# Mutating an antibody Fv against an ABM domain-containing protein

The starting design was an antibody Fv set against the helices and strands of its target, an ABM domain-containing protein.

Target: MTFANVGTLGVKPGHRDEVVAILTRRSTDLDGAGCLSYEVGVSDEHPDTVFVSELWVSAEAHQSSLQLASVQSAIKEAMPLLSGEMGGNRFEVVGSPLRN

Starting design: VH: QVQLVQSGAEVKKPGASVKVSCKASGYTFLDHYINWVRQAPGQGLEWMGWIDPQDGEPDYAQKVQGRVTMTADTSTSTAYMDLRSLRSDDTAVYYCARSASWNFLIFINVWGQGTTVTVSS VL: DIVMTQTPLSLSVTPGQPASISCKSSQSLLYNDVFTFLYWYLQKPGQPPQLLIMEISNQKSGVPDRFSGSGSGTDFTLKISRVEAEDVGIYYCMQSLNGRLTFGQGTKVEIK

The predicted pose of the binder on its target:
Amino acid sequence: MTFANVGTLGVKPGHRDEVVAILTRRSTDLDGAGCLSYEVGVSDEHPDTVFVSELWVSAEAHQSSLQLASVQSAIKEAMPLLSGEMGGNRFEVVGSPLRN
Amino acid sequence: QVQLVQSGAEVKKPGASVKVSCKASGYTFLDHYINWVRQAPGQGLEWMGWIDPQDGEPDYAQKVQGRVTMTADTSTSTAYMDLRSLRSDDTAVYYCARSASWNFLIFINVWGQGTTVTVSS
Amino acid sequence: DIVMTQTPLSLSVTPGQPASISCKSSQSLLYNDVFTFLYWYLQKPGQPPQLLIMEISNQKSGVPDRFSGSGSGTDFTLKISRVEAEDVGIYYCMQSLNGRLTFGQGTKVEIK
């Protein structure tokens, strides 16, 4: 069952662009791990927040991806720049108007 | 603004029960675990357990297992901690506390104001 | 349960002088060779605890630079480079490995 992980990362003031750069680093190993999309977003209304939207072939694929060196490196580099506010939601995808 | 507001102080006799409420606001209640942590007078912090609001499943600290029930009411964004068979050493300030998490990291980042529960004859 | 042991249990510090608090865990807090589930909290007089340091050394937003955390595995240290009057309170280390939280006993820091 396709799995979604949608969330927010609070960043320390002035560090949003740096966190975006870390999280948008090109990675070929996410495709092979079952990642279907990985979008990183910003909003002018939320200058200290980075938005992340992920789709995976399964919840198990997402969990296993946390063992990847590229994922671990990105998390470790971003951690000092985070404010301590984090949130989000996980859900099973039950359909799409764009996919059969 | 993220906020946890707890119910008022309670005075109970040994053998009674107490139920403390924790009203959450300023965030999506389902996205975060709620912990319960108590502090006896002059003592340190003691974790009692947590509840996942998404599925209503708690995980209790061994010391209070069998005497505590933690619940979450998603329609009111309120968590509850019910402690039964009260003893004098259950006298403490009881805090509810929200977890933050990112990729397995779990920590408390917001605390309620605390609820004093006094158990005395 | 993972036991967290703090030393000292009490510190009396002259204003402007450094303070150091040790925290030892009964087992390694390292997960996947990358994450260490160790946090520091400060409880000021009459207040609930507040988050100070995330994952060993990463200050929460708004925490002064005079607070620093270090350590690895089972041995961790919180340092205050120059203690100020507003730093008075009880400092706790906390672990969250396996989703079950335990706190150290607390270290009371006061000004002499």

All structures and binding outcomes here were computed, not measured. Numbering runs sequentially along each chain.

Heavy-chain CDR-H3 sat at the centre, laying Trp102, Phe104, Leu105 and Phe107 on a hydrophobic surface that included target Leu66, Ile75, Met79 and Met86. To one side, CDR-H1 and CDR-H2 reached target Asn89. The light chain met the helical stretch around target Gln72 and Lys76, and the loop at Ser83. Each mutant was compared with the template, the best design up to that point.

## 1. Heavy-chain Asn103Tyr + Leu105Ile + Asn109Val

Together, these CDR-H3 mutations were predicted to be harmless but no improvement, and were not kept. Tyr103 packed against target His62, Leu66 and Val71, while Ile105 only grazed target Met79 and Val109 lost the hydrogen bond to target Gly84. Gains and losses may have cancelled.

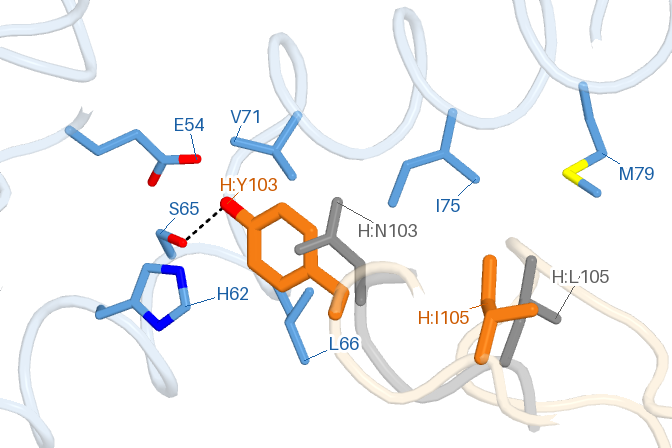
Heavy-chain Asn103Tyr + Leu105Ile near target His62, Leu66 and Met79, with old side chains gray, new ones orange and target residues blue. Dashes in these pictures mark polar contacts in a single prediction; the discussion ignores those that don't recur across predictions.

## 2. Light-chain Val34Ala

Predicted binding hardly moved with this CDR-L1 mutation, so the template stood. Alanine still rested on target Gln72, although a backbone hydrogen bond to target Lys76 disappeared. Valine's extra bulk apparently added little.

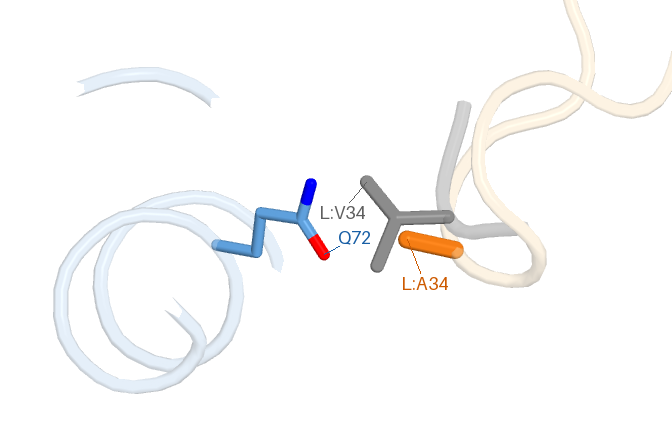
Light-chain Val34Ala beside target Gln72.

## 3. Heavy-chain Trp102Glu + Asn109Gly + light-chain Ser61Thr

This mutant was predicted to bind far worse. It could not be placed reliably, leaving its contacts unknown. Heavy-chain Trp102 had lain among target Leu9, Ile75, Met79, Leu82 and Met86, where burying a carboxylate should be costly, though the other mutations may have contributed.

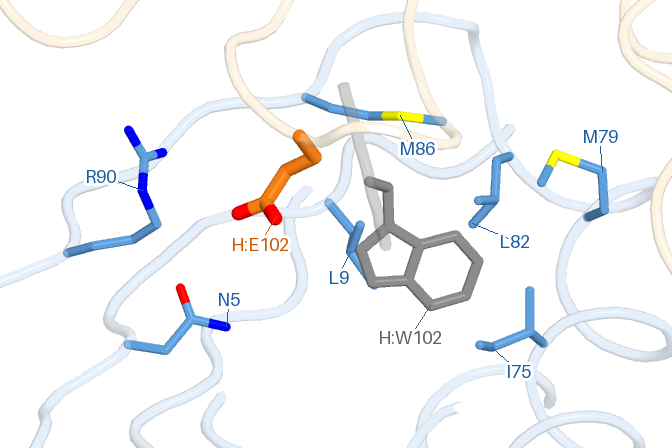
Heavy-chain Trp102Glu, laid onto the template's pose, near target Leu9, Ile75, Met79 and Met86.

## 4. Heavy-chain Asp31Ser + Gln54Asn + light-chain Asp33Glu

The combination was predicted to bind better and became the template. In CDR-H1, Ser31 kept a hydrogen bond to target Asn89 and added a backbone pairing with target Gly88. Heavy-chain Asn103 also gained a bond to target Asn5. Heavy-chain Asn54 lost its bond to target Asn89, and light-chain residue 33 made no lasting contact in either form, so the serine seemed the likeliest contributor, although it was never tested alone.

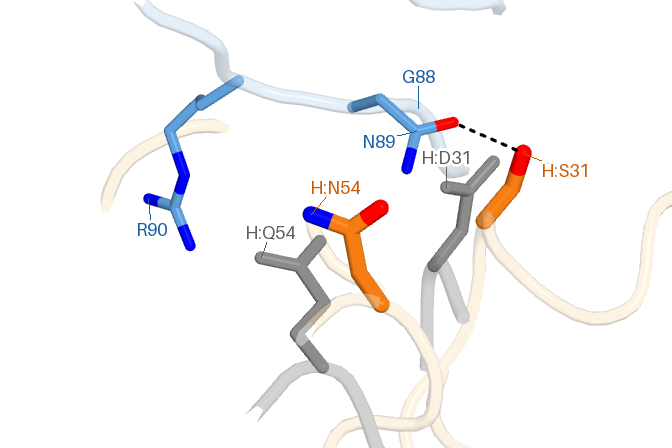
Heavy-chain Asp31Ser + Gln54Asn along target Gly88, Asn89 and Arg90.

## 5. Heavy-chain Leu30Val + Phe104Pro

These mutations were predicted to be very harmful as a pair. Phe104 had packed against target Leu66 and Ile75, which proline scarcely reached, and Val30 lost a backbone bond to target Asn89. Proline may also have distorted CDR-H3, since neighbouring Asn103 let go of target Asn5 and His62.

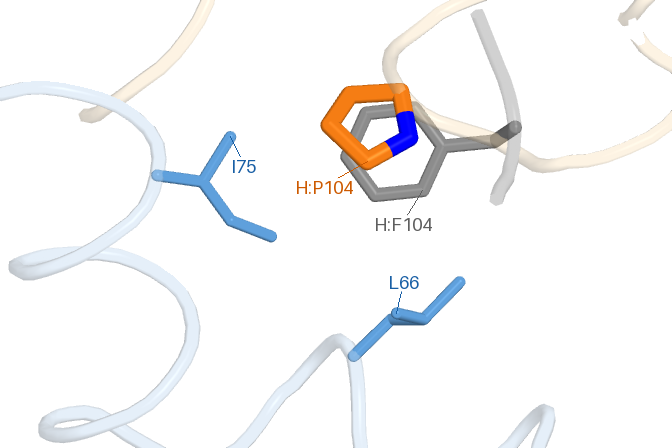
Heavy-chain Phe104Pro with target Leu66 and Ile75.

## 6. Heavy-chain Phe107Ile + Asn109Pro

Worse binding was predicted for this CDR-H3 pair. Ile107 still covered target Gly84 and Met86, but Pro109, which cannot donate hydrogen bonds, gave up those to target Gly84 and Glu85. Either that loss or the missing aromatic ring could have been responsible.

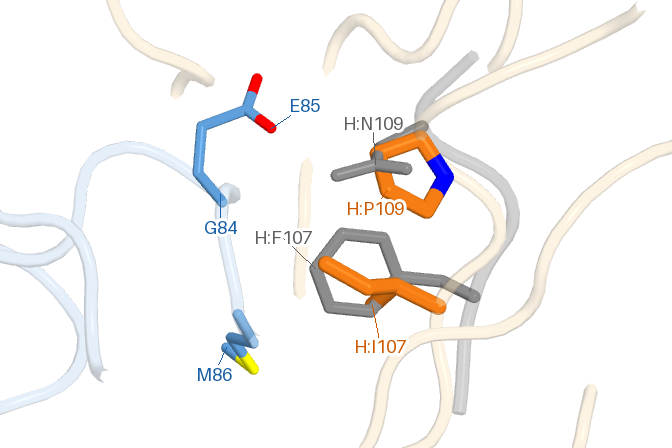
Heavy-chain Phe107Ile + Asn109Pro beside target Gly84, Glu85 and Met86.

## 7. Heavy-chain Leu30Thr + Asn103Gly

The mutant was predicted to bind worse. Asn103 had bonded to target Asn5 and His62 while leaning on target Leu66, and glycine had no side chain to offer. Thr30 also lost the backbone bond to target Asn89, so the cost may have been shared.

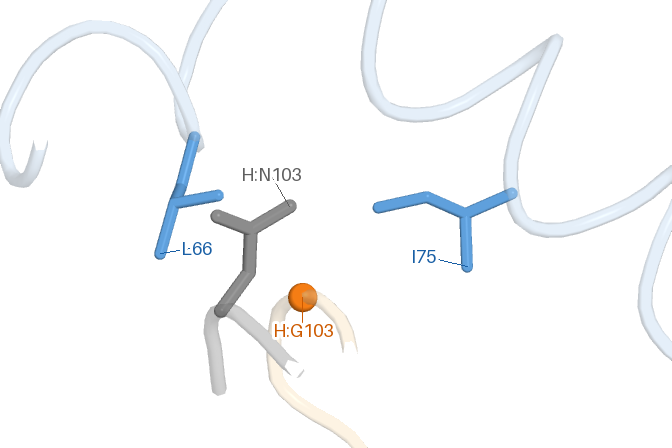
Heavy-chain Asn103Gly near target Leu66 and Ile75, with the template laid onto the mutant's pose.

## 8. Heavy-chain Phe107Gln

On its own, this mutation was predicted to be severely harmful. Glutamine found a hydrogen bond to the backbone of target Gly84 but surrendered the ring's packing against that glycine and target Met86. The patch appeared to need nonpolar cover much more than a polar partner.

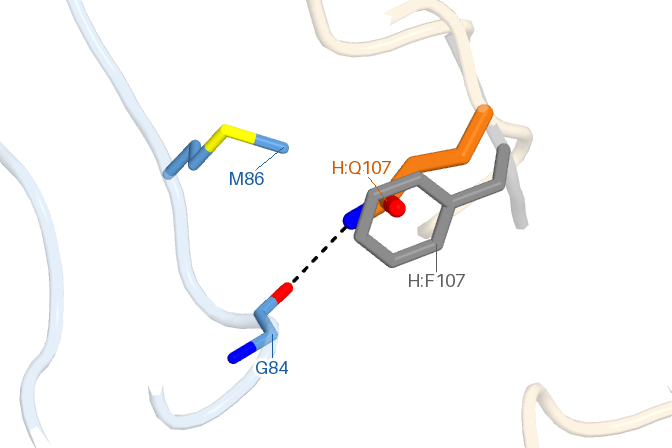
Heavy-chain Phe107Gln with target Gly84 and Met86.

## 9. Heavy-chain Asn54Gln + Ser101Lys

This pair was predicted to be helpful, and both mutations entered the template. The restored Gln54, longer than asparagine, bonded from CDR-H2 to target Asn89 and the backbone of target Arg90. Lys101 kept its backbone pairing with target Met86 and added another with target Gly88. Both plausibly tightened the fit along this strand.

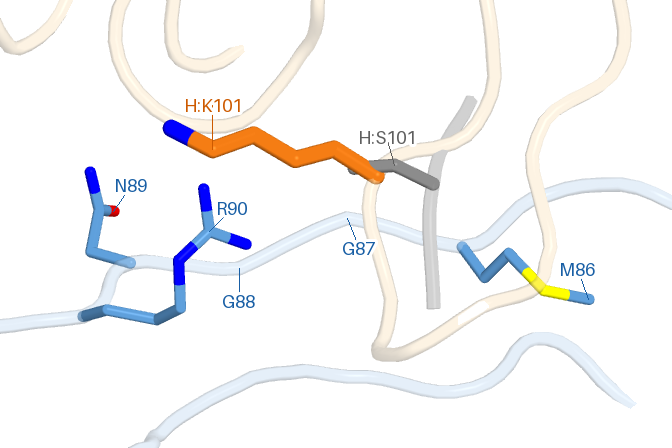
Heavy-chain Ser101Lys alongside target Met86 to Arg90.

## 10. Heavy-chain Gln54Glu + Lys101Glu + light-chain Met54Tyr

Here the prediction was for far worse binding. Heavy-chain Glu101 formed a salt bridge with target Arg90, and light-chain Tyr54, a framework residue, added bonds to the backbone of target Met79 and Leu82. However, heavy-chain Glu54 lost contact, and heavy-chain residues 31 and 101 lost their backbone pairing with the strand. The new contacts apparently could not replace that network.

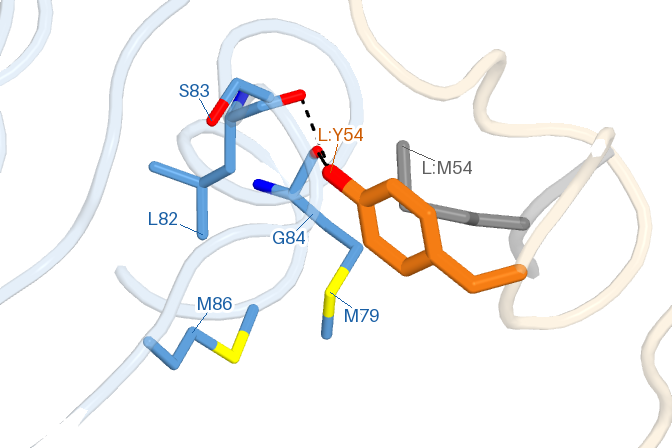
Light-chain Met54Tyr near target Met79, Leu82, Ser83 and Gly84.

## 11. Heavy-chain His32Thr + Asn103Ser + Leu105Ile

The trio was predicted to bind much worse. His32 had held target Met86 and Gly87, and Asn103 target Asn5 and His62, but neither smaller replacement kept a stable contact. Ile105 only brushed target Met79 and Met86. Because mutant 1 had tolerated Leu105Ile, albeit in another background, suspicion fell more on the other two.

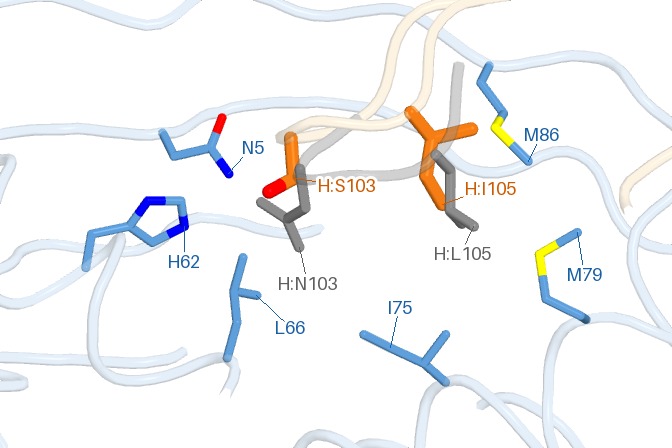
Heavy-chain Asn103Ser + Leu105Ile with target Asn5, His62, Met79 and Met86.

## 12. Heavy-chain Asn103Gly + Phe107Thr + light-chain Gln59Arg

This set was predicted to be highly harmful. No trustworthy pose emerged, so contacts could not explain the result. By analogy with mutant 8, a polar residue replacing heavy-chain Phe107 was a likely contributor.

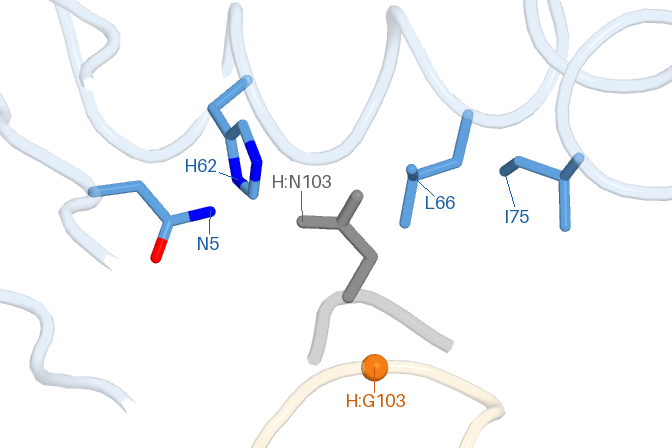
Heavy-chain Asn103Gly with target Asn5, His62, Leu66 and Ile75.

## 13. Heavy-chain Ala100Tyr

With this CDR-H3 mutation, the Fv was predicted to bind far worse. Alanine had sat against target Met86. Tyrosine added bonds to the backbone of target Gly84 and Met86, but heavy-chain Leu30 and Ser31 lost their bonds to the target's Gly88–Asn89 stretch. The bulky ring probably wedged CDR-H1 away.

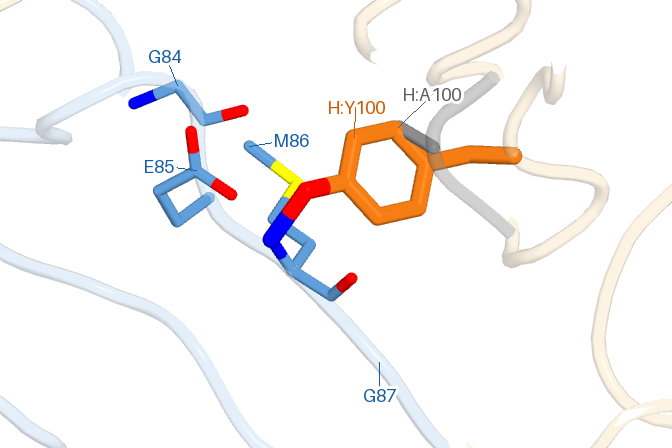
Heavy-chain Ala100Tyr beside target Gly84 to Gly87.

## 14. Heavy-chain Phe104Leu

Leucine here was predicted to be harmful. It retained packing against target Leu66 and Ile75 but no longer reached target Gln72, and heavy-chain Trp102 lost some packing too. Hydrophobicity alone seemed insufficient without the ring's breadth.

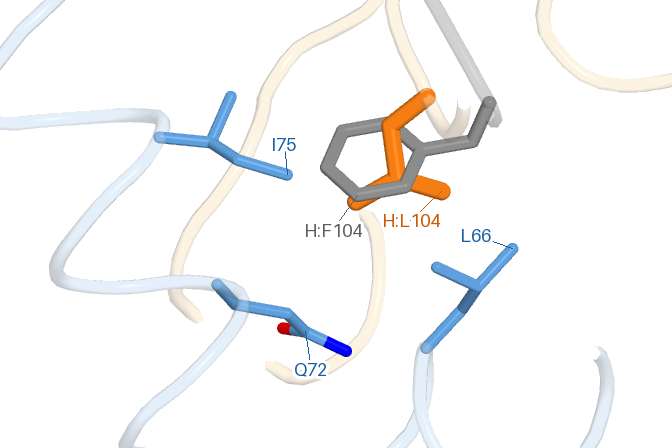
Heavy-chain Phe104Leu among target Leu66, Gln72 and Ile75.

## 15. Light-chain Asn32Thr

This CDR-L1 mutant was predicted to bind better and took over as the template. Threonine kept the bond to the backbone of target Gln67 and hydrogen-bonded to target Gln72, which asparagine had merely leaned on. The backbones of light-chain Val34 and Phe35 also gained bonds to that Gln72, suggesting that the whole loop had settled around it.

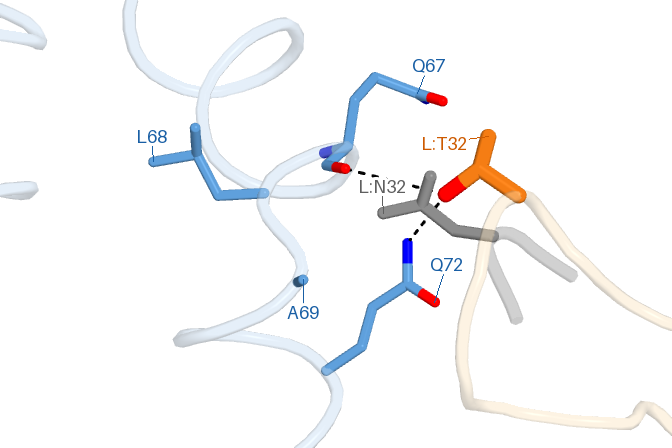
Light-chain Asn32Thr near target Gln67, Ala69 and Gln72.

## 16. Heavy-chain Arg98Pro

Much worse binding was predicted for this mutation at the base of CDR-H3. The salt bridge to target Glu85 vanished with nothing in its place, and heavy-chain Leu30 and Ser31 lost backbone bonds to the strand. Lost charge and proline's backbone constraint could both have mattered.

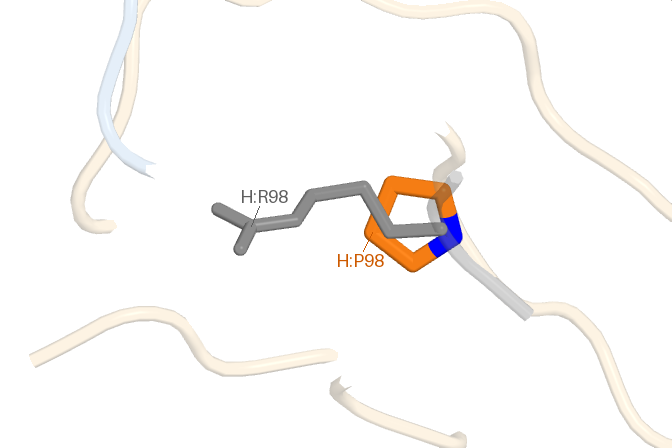
Heavy-chain Arg98Pro, with the template laid onto the mutant's pose and no target residue near enough to draw.

## 17. Heavy-chain Tyr33Asp + Asn109Val

The double mutant was predicted to bind worse. Tyr33 had hydrogen-bonded to target Arg90, and aspartate, despite its complementary charge, was presumably too short to reach. Val109 lost the bond to target Gly84, but mutant 1 had tolerated that, pointing tentatively to the tyrosine.

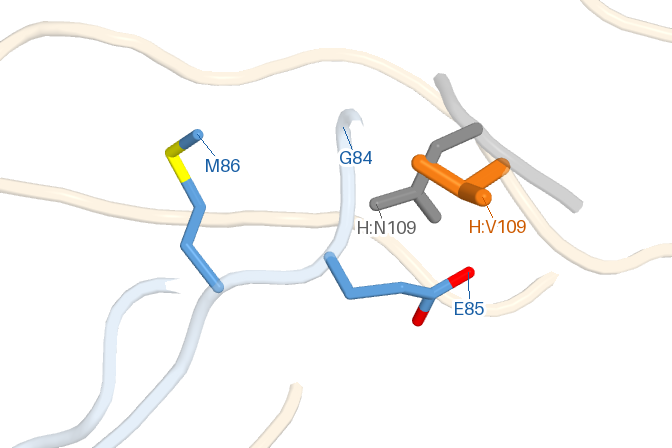
Heavy-chain Asn109Val beside target Gly84, Glu85 and Met86.

## 18. Heavy-chain Leu30Ser

This CDR-H1 mutation was predicted to be neutral and was not carried forward. Serine preserved the backbone bond to target Asn89 and added a side-chain one, while heavy-chain Ser31 lost its own bond to that residue. The exchange looked roughly even.

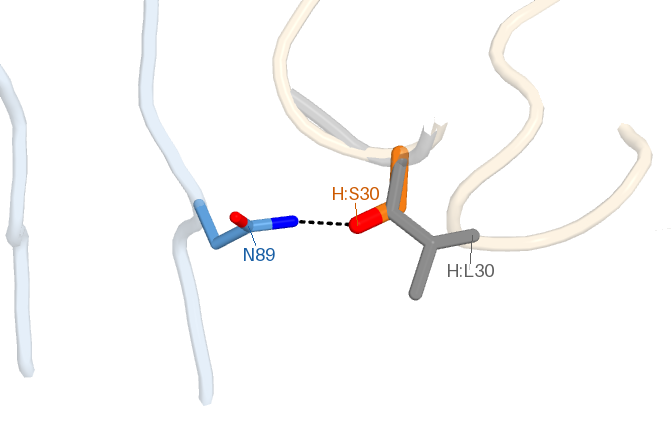
Heavy-chain Leu30Ser next to target Asn89.

## The final design and what the target wants

Mutant 15 was the best overall, predicted to bind far better than the start. It carried heavy-chain Asp31Ser + Ser101Lys and light-chain Asp33Glu + Asn32Thr, with heavy-chain residue 54 back at glutamine.

Final design: VH: QVQLVQSGAEVKKPGASVKVSCKASGYTFLSHYINWVRQAPGQGLEWMGWIDPQDGEPDYAQKVQGRVTMTADTSTSTAYMDLRSLRSDDTAVYYCARSAKWNFLIFINVWGQGTTVTVSS VL: DIVMTQTPLSLSVTPGQPASISCKSSQSLLYTEVFTFLYWYLQKPGQPPQLLIMEISNQKSGVPDRFSGSGSGTDFTLKISRVEAEDVGIYYCMQSLNGRLTFGQGTKVEIK

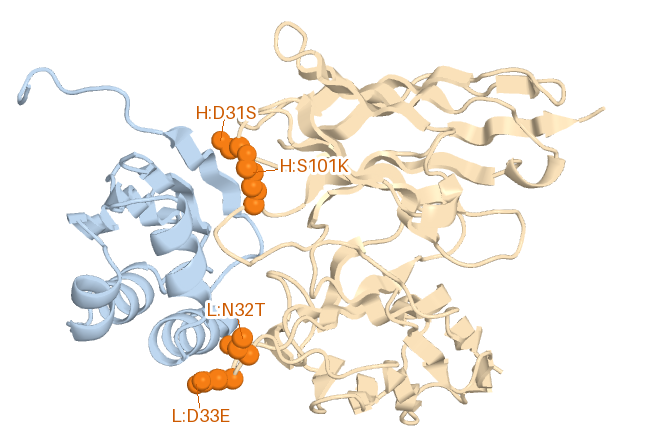
The final complex, with the target pale blue, the binder pale orange and side chains that differ from the start as orange spheres.

The predictions favored a hydrophobic CDR-H3, with Trp102 against target Gly7, Leu9 and Val52, Phe104 against target Leu66, Gln72 and Ile75, and Phe107 over target Gly84 and Met86. Single mutations supported both phenylalanines. They also supported a small residue at heavy-chain 100 and, at least over proline, heavy-chain Arg98 opposite target Glu85. Heavy-chain 103 seemed to need enough side chain to reach target His62, as asparagine and tyrosine had.

Around that core, the predictions favored well-placed hydrogen bonds: heavy-chain Ser31, His32, Tyr33, Gln54 and Lys101 along the target's Met86–Arg90 strand, and light-chain Thr32 at target Gln72. Backbone pairing seemed to count for more than charge matching, since heavy-chain Lys101 was accommodated close to target Arg90.

The changes to avoid, on these predictions, were polar or smaller replacements for the CDR-H3 aromatics, prolines in that loop, and any mutation that gained local contacts while loosening CDR-H1 from the strand.